# Fitting an antibody to a nuclear transport factor 2 family protein

The antibody covers a surface of strands, loops and a little helix, where aromatic and aliphatic side chains lie beside a polar turn. This surface belongs to our target, a nuclear transport factor 2 family protein from Cytophagales.

Target sequence: MSTLEEIQLVEQRLREAMLGSNIEELDALLSDELLVTGPDGKLVGKADDLAAHRTGIVRIESMVPQETIIKILPETAVVFALMAMQGFIQDQAFAGLYRYTRVWSRQTGNWQIVAAHISPAT

Starting antibody Fv: VH: EVQLVQSGAEVKKPGSSVKVSCKASGGTLRLSSSSWVRQAPGQGLEWMGGIITYFGQTNYAQKFQGRVTITADESTSTAYMELSSLRSEDTAVYYCARPRDDEPGKFIWGQGTLVTVSS VL: NFMLTQPHSVSESPGKTVTISCTRSSGSISGYYVYWYQQRPGSAPTTVIYRNNERPSGVPDRFSGSIDSSSNSASLTISGLKTEDEADYYCQSADLTELLKVFGGGTKLTVL

Structure prediction before any mutation:
């Protein structure tokens, strides 16, 4: 399996885990050192990201890739994804287009996300 | 313990506007959201709209579209609801409601703000 | 838009069980979470059931929630009724397509 194919598979696993709020899969796909920059400009670590799914603060009902660009580097991949999403945050409905940048690393022997940024793409 | 404290009662004339504040303590600003609900005398609860501060997104009930503006100030943990072009039918107690940070799904309600619209 | 229809009032004796219905007019009741709120006279509402059937801490286990997809309705059930349960009860649900929340009309529970 090519590195590109590996990244496509872990990206699909991530989408399915987010849609299902699958804590075990998210824990496997997120680095313990993860930092995510949210659309509010604030940094969130792995523990807070998992807690949002575990407690049901975030519930994603639909998540459809519109554009995906994958840059392969040694032991690293950078993904730029435009996502059409809808769901609930704190039981308030949302819908929109969002741009993700995700950095995947194999430093642990498995692909894990070490950094990400999300912005509204309006 | 987390509390929502709303601004005091107001008496307004028809055609004017009112802005109600709702200050939260102990909440996280990253995932804070607020709903606004009103209750006319002797009537039930009516959802007006809400805000998701993470995305900066507001949703409004169709009945209030064009008259209501909901905002939030994360630096003060305060949400605001402004209702314009007031009519006598807008006389109600206005509540803010927000999910608890430590018990997701359970909503905390403010004490309510009576807005009376009369000439 | 959709509506949630509740009986206007229900009454029952202490120790008995009451069920309050909440029927959704369009869209599926099971597609979105249902919340139940208790409101005593002169007070702000409080949550007694969230996400269909979950109880916040401090709410007695004699309060329960359920969903019936065949009748497109939710129910709040209160067993072992106590006089302190006398209050107004509201259901609430959402619509993701229209990004709306809606309250039911409310049910006045009298404990005789």
């Amino acid at each position: 399996m090519s590195t590109l194919e590996e990244i496509q598979l872990v990206e699909q696993r991530l989408r399915e885990a987010m849609l299902g709020s699958n804590i075990e899969e998210l824990d496997a796909l997120l680095s313990d050192e993860l930092l995510v920059t949210g659309p509010d400009g604030k940094l969130v670590g792995k523990a807070d990201d998992l807690a949002a799914h575990r407690t049901g603060i975030v519930r994603i009902e639909s998540m459809v890739p519109q554009e995906t660009i994958i840059k392969i580097l040694p032991e690293t991949a950078v993904v730029f994804a435009l996502m059409a999403m809808q769901g609930f945050i704190q039981d308030q409905a949302f819908a929109g287009l969002y741009r993700y940048t995700r950095v995947w690393s194999r430093q642990t022997g498995n692909w894990q996300i070490v950094a990400a940024h999300i912005s509204p793409a309006t | 313990e987390v509390q929502l404290v709303q601004s005091g009662a107001e008496v307004k004339k028809p055609g004017s506007s009112v802005k109600v504040s709702c200050k939260a303590s102990g909440g996280t600003l990253r995932l804070s959201s607020s709903s606004w609900v009103r209750q006319a005398p002797g009537q039930g609860l009516e959802w007006m709209g809400g805000i998701i501060t993470y995305f900066g997104q507001t949703n409004y009930a169709q009945k209030f579209q064009g008259r209501v503006t909901i905002t939030a100030d994360e630096s003060t943990s305060t949400a605001y609801m402004e209702l314009s072009s007031l009519r006598s039918e807008d006389t109600a107690v206005y509540y803010c409601a927000r999910p608890r940070d430590d018990e997701p799904g359970k909503f905390i309600w403010g004490q309510g703000t009576l807005v009376t619209v009369s000439s | 838009n959709f509506m949630l229809t509740q009986p206007h009032s229900v009454s029952e004796s202490p120790g008995k069980t009451v069920t309050i219905s909440c029927t959704r007019s369009s869209g599926s009741i099971s597609g979105y979470y249902v919340y139940w709120y208790q409101q005593r006279p002169g007070s702000a509402p409080t949550t007694v059931i969230y996400r269909n059937n979950e109880r916040p801490s401090g709410v007695p286990d004699r309060f329960s929630g359920s969903i019936d997809s065949s009748s497109n309705s939710a129910s709040l059930t209160i067993s072992g009724l106590k006089t302190e349960d006398e209050a107004d009860y509201y259901c609430q649900s959402a619509d993701l397509t229209e990004l709306l929340k809606v309250f039911g009309g409310g049910t006045k529970l009298t404990v005789l």

Antibody residues are marked VH or VL, and unmarked residues belong to the target. Numbering is sequential along each chain. Every structure and binding outcome here comes from prediction, not measurement. Each variant is built on the running best, initially the starting design.

## The antibody loops around the target's turn

Should we consider VH S33L with VH P104Y a downgrade? Yes, a large predicted downgrade. In CDR-H1, VH S33 hydrogen-bonds through its backbone to target Q90 and rests against Q92, while VH P104 in CDR-H3 lies on T55 and I57. Both replacements are bulkier, so crowding is plausible, but the variant yields no reliable complex in which to check.

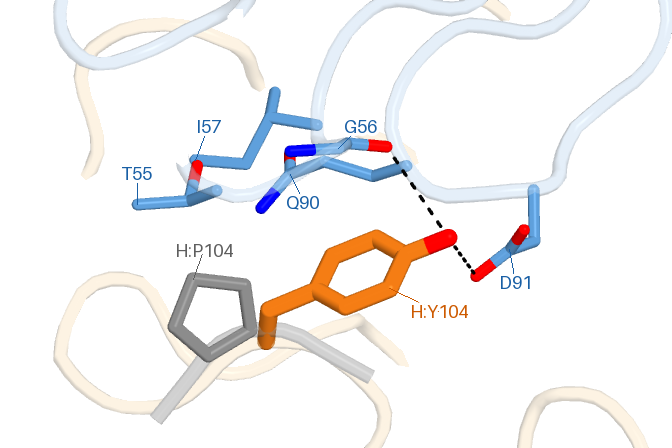
VH P104Y is shown near target T55, G56 and I57, with the old side chain gray, the new one orange and the target blue. Dashes in these pictures mark polar contacts in a single prediction; a bond that most other predictions lack is treated as absent in the text.

Suppose we can afford only variants that improve binding: does VH R30Y with VH S34F and VL L96I qualify? It doesn't; predicted binding is about flat, and we keep the starting design. VH Y30 retains target V44 but trades the arginine's salt bridge with D40 for packing against D48. VH F34 preserves a backbone hydrogen bond to Q92. In CDR-L3, VL I96 still meets E61, Q86, G87 and F88 but loses A93. Gains and losses may cancel.

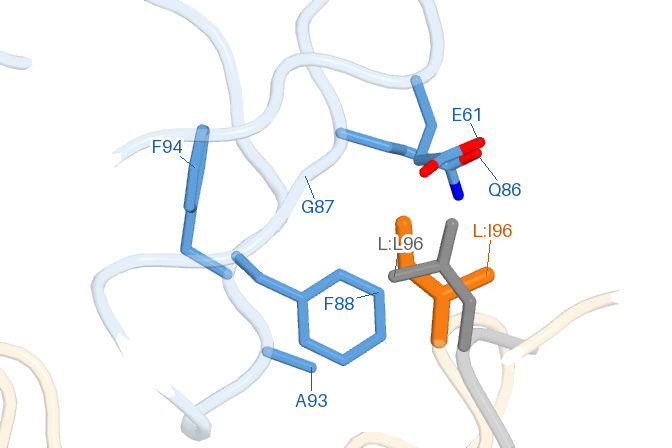
VL L96I is shown with target E61, Q86, G87, F88 and A93.

Is the variant with VH L31G, VH I52V and VL Y33F predicted to bind more strongly? No, it appears to bind far more weakly, with no dependable placement on the target. In the running best, VH L31 touches I57, VH I52 in CDR-H2 sits against I89, Q92 and F94, and VL Y33 leans on R59. Every substitution trims a contacting side chain, and glycine may also loosen CDR-H1.

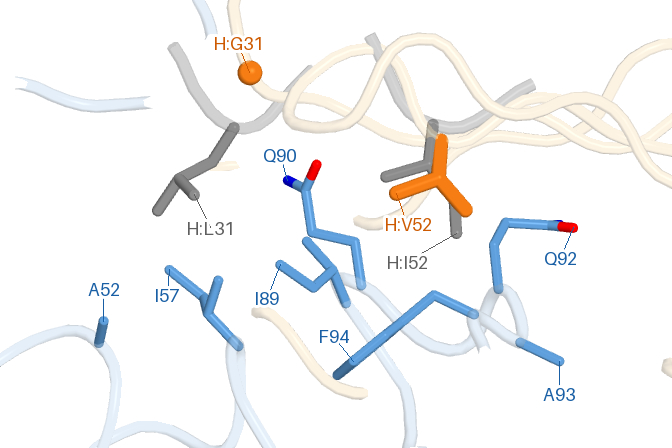
VH I52V and VH L31G appear among target I57, I89, Q92 and F94.

Would VH I52V combined with VH N59F and VH P104N count as a downgrade? Yes, the prediction is a severe one, and the binding geometry is uncertain. VH N59 hydrogen-bonds to the backbone of target A93, which a phenylalanine side chain cannot do. Replacing VH P104 removes a rigid ring from beside T55 and I57. Either loss could matter, though neither is isolated.

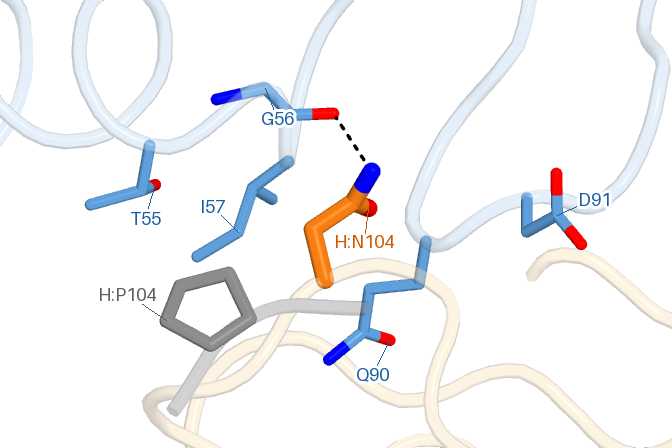
VH P104N is shown beside target T55, G56 and I57.

Does VH Q57V with VH P99F and VL L99G earn a place in our budget? It doesn't; predicted binding falls sharply. Originally, VH Q57 touches target F94, VH P99 touches Q90, and VL L99 covers A93 and F94. Glycine strips away that cover, and phenylalanine may crowd the turn, but without a trustworthy complex this remains inference.

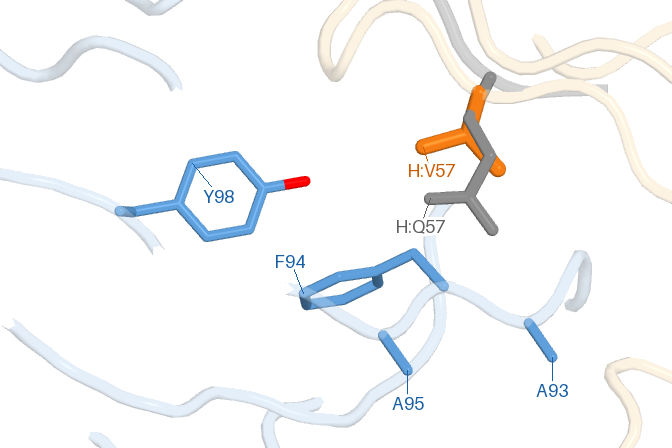
VH Q57V appears with target F94, A95 and Y98.

## CDR-H2 and the contacts around target Q92

Should we expect stronger binding from VH S35N, VH Y54N and VL L99N together? No, we should expect much weaker binding, and no convincing arrangement emerges. In the running best, VH S35 hydrogen-bonds to target Q92, VH Y54 lies across G38, P39 and D40, and VL L99 meets A93 and F94. Small, polar asparagine is probably a poor stand-in for the ring or the leucine.

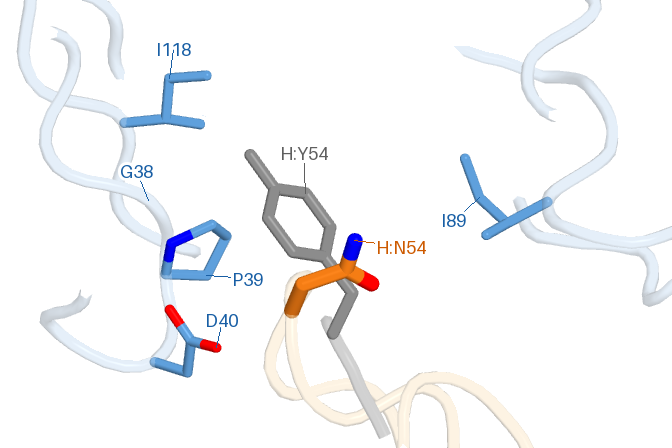
VH Y54N is shown against target G38, P39 and D40.

Is VH I52V with VL Y35F and VL K101H a step down from the running best? No, it is a predicted upgrade, and all three substitutions carry forward. VH V52 keeps target I89 and Q92 while releasing F94. VL F35 still rests on D91, without the tyrosine's hydrogen bond. VL H101 exchanges the lysine's bond to the D91 backbone for bonds to Q92 and the A93 backbone. Nearby, VH F55 gains I118 and VL L99 gains A95.

The histidine's new bonds may help, although the credit belongs to the combination. Valine at VH 52, present in two earlier losses, is evidently acceptable in this company.

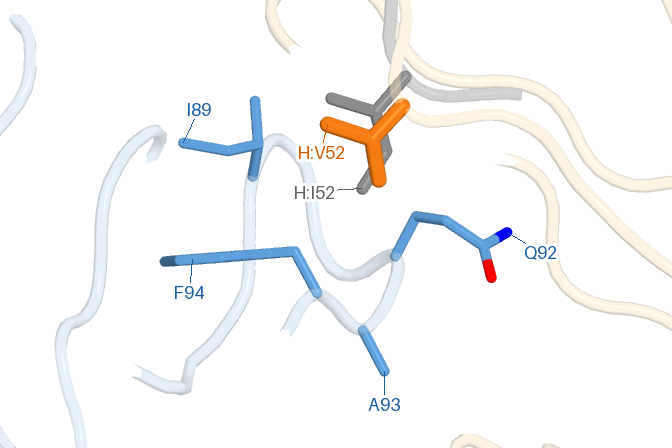
VH I52V appears with target I89, Q92 and F94.

If we pay only for better binding, does VH Y54M with VH N59K qualify? It doesn't; modelled binding drops steeply, leaving the complex unresolved. Methionine replaces the flat ring beside target G38 and P39 with a flexible chain. Lysine may be too long to reproduce the asparagine's hydrogen bond to the A93 backbone.

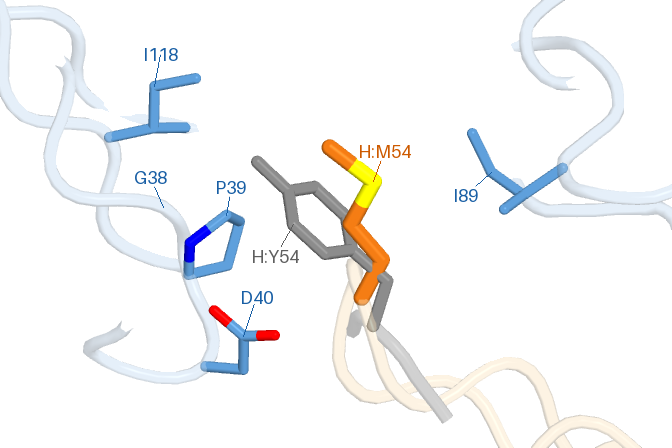
VH Y54M is shown near target G38, P39 and I89.

## The VH loops around target Q90 and D91

Is VH L29S with VH R100G predicted to strengthen binding? Yes, it appears to, and this variant becomes the running best. VH L29 has no stable target contact, and the serine only grazes Q90. VH R100 brushes Q90, while the glycine makes no lasting contact. Elsewhere, VH F55 picks up P120. These small differences do not readily explain the gain; a change in loop shape is one possibility.

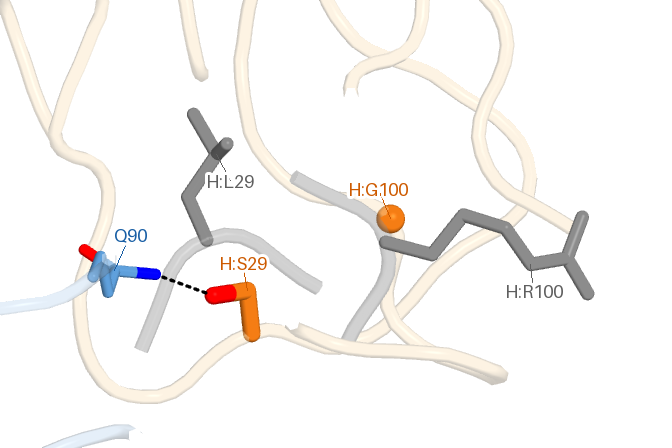
VH L29S and VH R100G are shown with target Q90.

Should VH V52H with VH F107T be called a downgrade? Yes, a large one by prediction. VH H52 keeps target Q92 but loses I89, and VH T107 gives up the phenylalanine's packing against D91. VH Q57 also loses a hydrogen bond to Y98. New bonds from VL Y32 to D91 and VL Y33 to R59 do not compensate. A compact aliphatic side chain may suit nonpolar I89 better than histidine does.

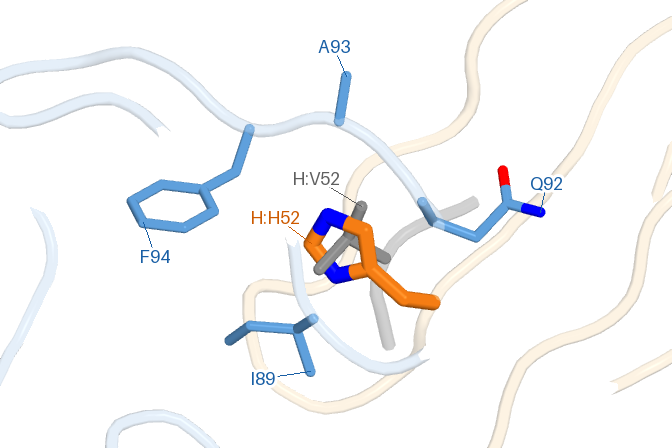
VH V52H appears beside target I89, Q92 and F94.

Would our budget admit VH R30Y with VH G56N and VH P99A? It would; predicted binding rises, and all three join the running best. By now VH R30 only touches target V44, so tyrosine adds D48 without sacrificing a salt bridge, as it did in the earlier, level result. VH A99 stays against Q90 and adds a backbone hydrogen bond to it, plausibly because alanine has the amide hydrogen that proline lacks. VH N56 makes no persistent contact.

Around the turn, VH S33 gains a bond to the I89 backbone and VH D101 gains one to Q90. This richer network may account for the improvement.

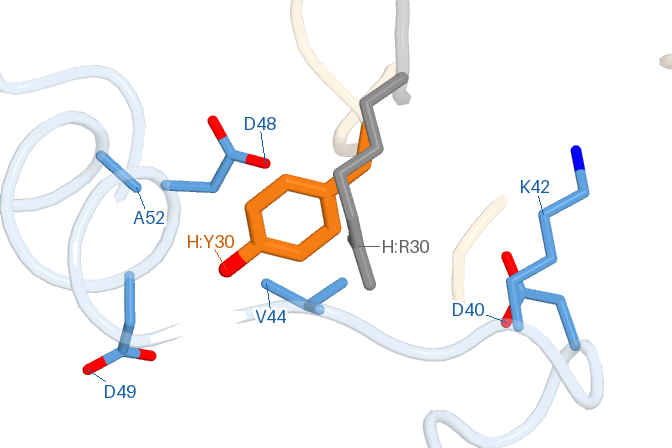
VH R30Y is shown with target D40, V44 and D48.

## The surfaces at target F88 and P39

Do we predict tighter binding from VH S33L, VL L96Y and VL H101L? No, it appears far weaker, with no credible bound arrangement. Leucine cannot supply the side-chain hydrogen bonds that VH S33 makes to the backbone of target I89 and Q90, or that VL H101 makes to A93. Tyrosine may also fit poorly where VL L96 nestles among E61, Q86, G87, F88 and A93.

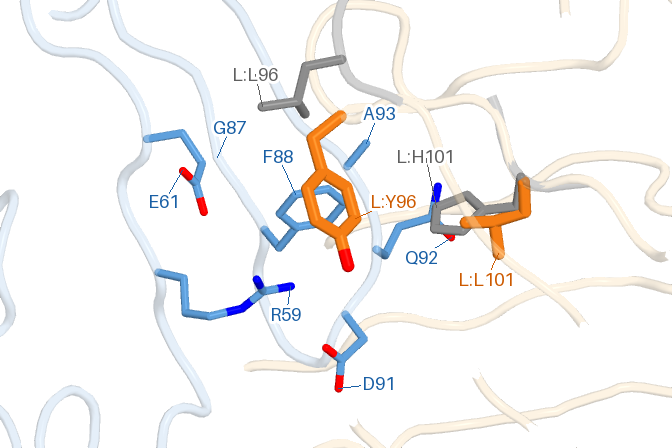
VL L96Y and VL H101L are overlaid on the earlier design's pose, near target E61, F88, Q92 and A93.

Is VH Y30V with VH Y54F a downgrade from the running best? Yes, a predicted downgrade. VH V30 no longer reaches target V44 or D48, while VH F54 holds G38 and P39 but loses I89. VH L31 also slips off I57 and I89, and VH S33 loses a bond to the Q90 backbone, suggesting that the disturbance spreads along CDR-H1.

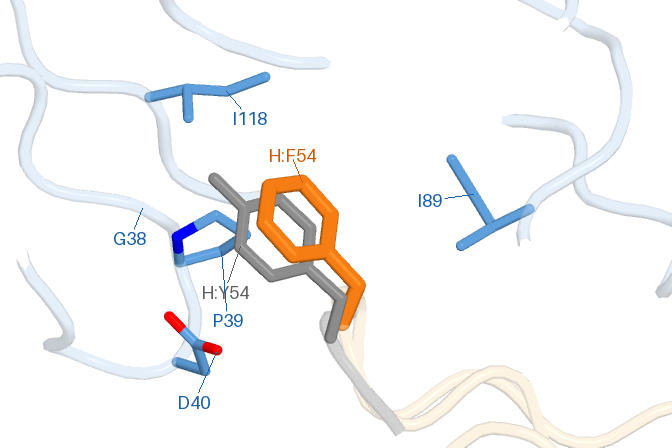
VH Y54F appears with target G38, P39 and I89.

Is VH S35G with VH F55L and VL Y32F an improvement worth funding? It isn't; computed binding falls a long way, and the antibody's placement is unclear. Glycine removes the hydroxyl that bonds to target Q92. Leucine probably cannot match the spread of VH F55 over P39, I89, F94, Y98 and I118. VL Y32F retains the ring that meets F88, but its effect cannot be separated.

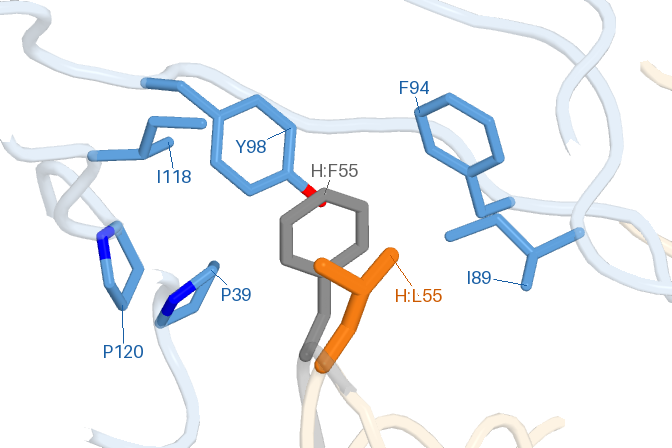
VH F55L is shown among target P39, I89, F94, Y98 and I118.

Is the variant with VH Y54Q, VL R51Y and VL A94L predicted to bind more strongly? No, far more weakly, and it yields no well-defined complex. Glutamine removes the ring beside target G38, P39 and I89. In CDR-L2, VL R51 bonds to the G56 backbone and, despite the nearby positive R59, forms a salt bridge with D91 that tyrosine cannot replace. Leucine at VL 94 may crowd F88.

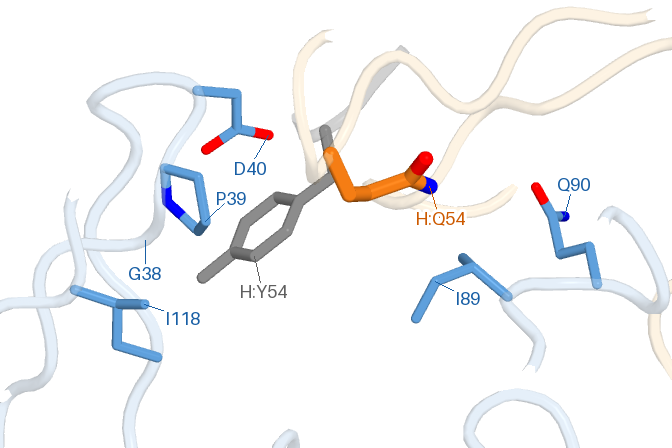
VH Y54Q appears near target G38, P39 and I89.

## The whole interface

The overall best carries VH L29S, R30Y, I52V, G56N, P99A and R100G, together with VL Y35F and K101H. It is predicted to bind far better than the starting design, with a confidently modelled interface.

Its sequence: VH: EVQLVQSGAEVKKPGSSVKVSCKASGGTSYLSSSSWVRQAPGQGLEWMGGIVTYFNQTNYAQKFQGRVTITADESTSTAYMELSSLRSEDTAVYYCARAGDDEPGKFIWGQGTLVTVSS VL: NFMLTQPHSVSESPGKTVTISCTRSSGSISGYYVFWYQQRPGSAPTTVIYRNNERPSGVPDRFSGSIDSSSNSASLTISGLKTEDEADYYCQSADLTELLHVFGGGTKLTVL

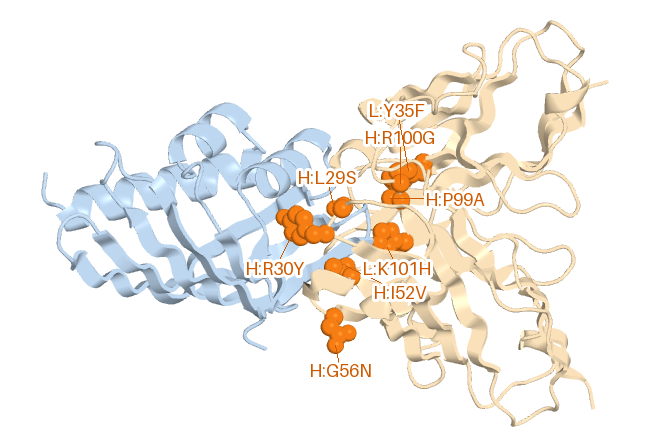
The whole complex shows the target in pale blue and the antibody in pale orange, with side chains that differ from the start as orange spheres.

What does this target want from a binder? Because the substitutions come in groups, preferences at single positions are inferences. Along target I89 to A93, the predictions favor hydrogen bonding from small residues at VH S33, VH S35 and VH A99, supported by polar VH N59, VH D101 and VL H101. They favor flanking target D91 with the rings of VH F107 and VL F35 and the positive charge of VL R51.

Around that polar centre, they favor aromatic VH Y54 and VH F55 over target P39 and I89, a compact aliphatic residue at VH 52, and leucines at VL 96 and VL 99 against F88 and F94. VH Y30 extends the interface to V44 and D48.

The predictions disfavor combinations that put bulk at VH 33 or VH 99, replace VH P104, remove the CDR-H2 rings, or exchange hydrogen-bonding side chains for nonpolar ones along the target's backbone.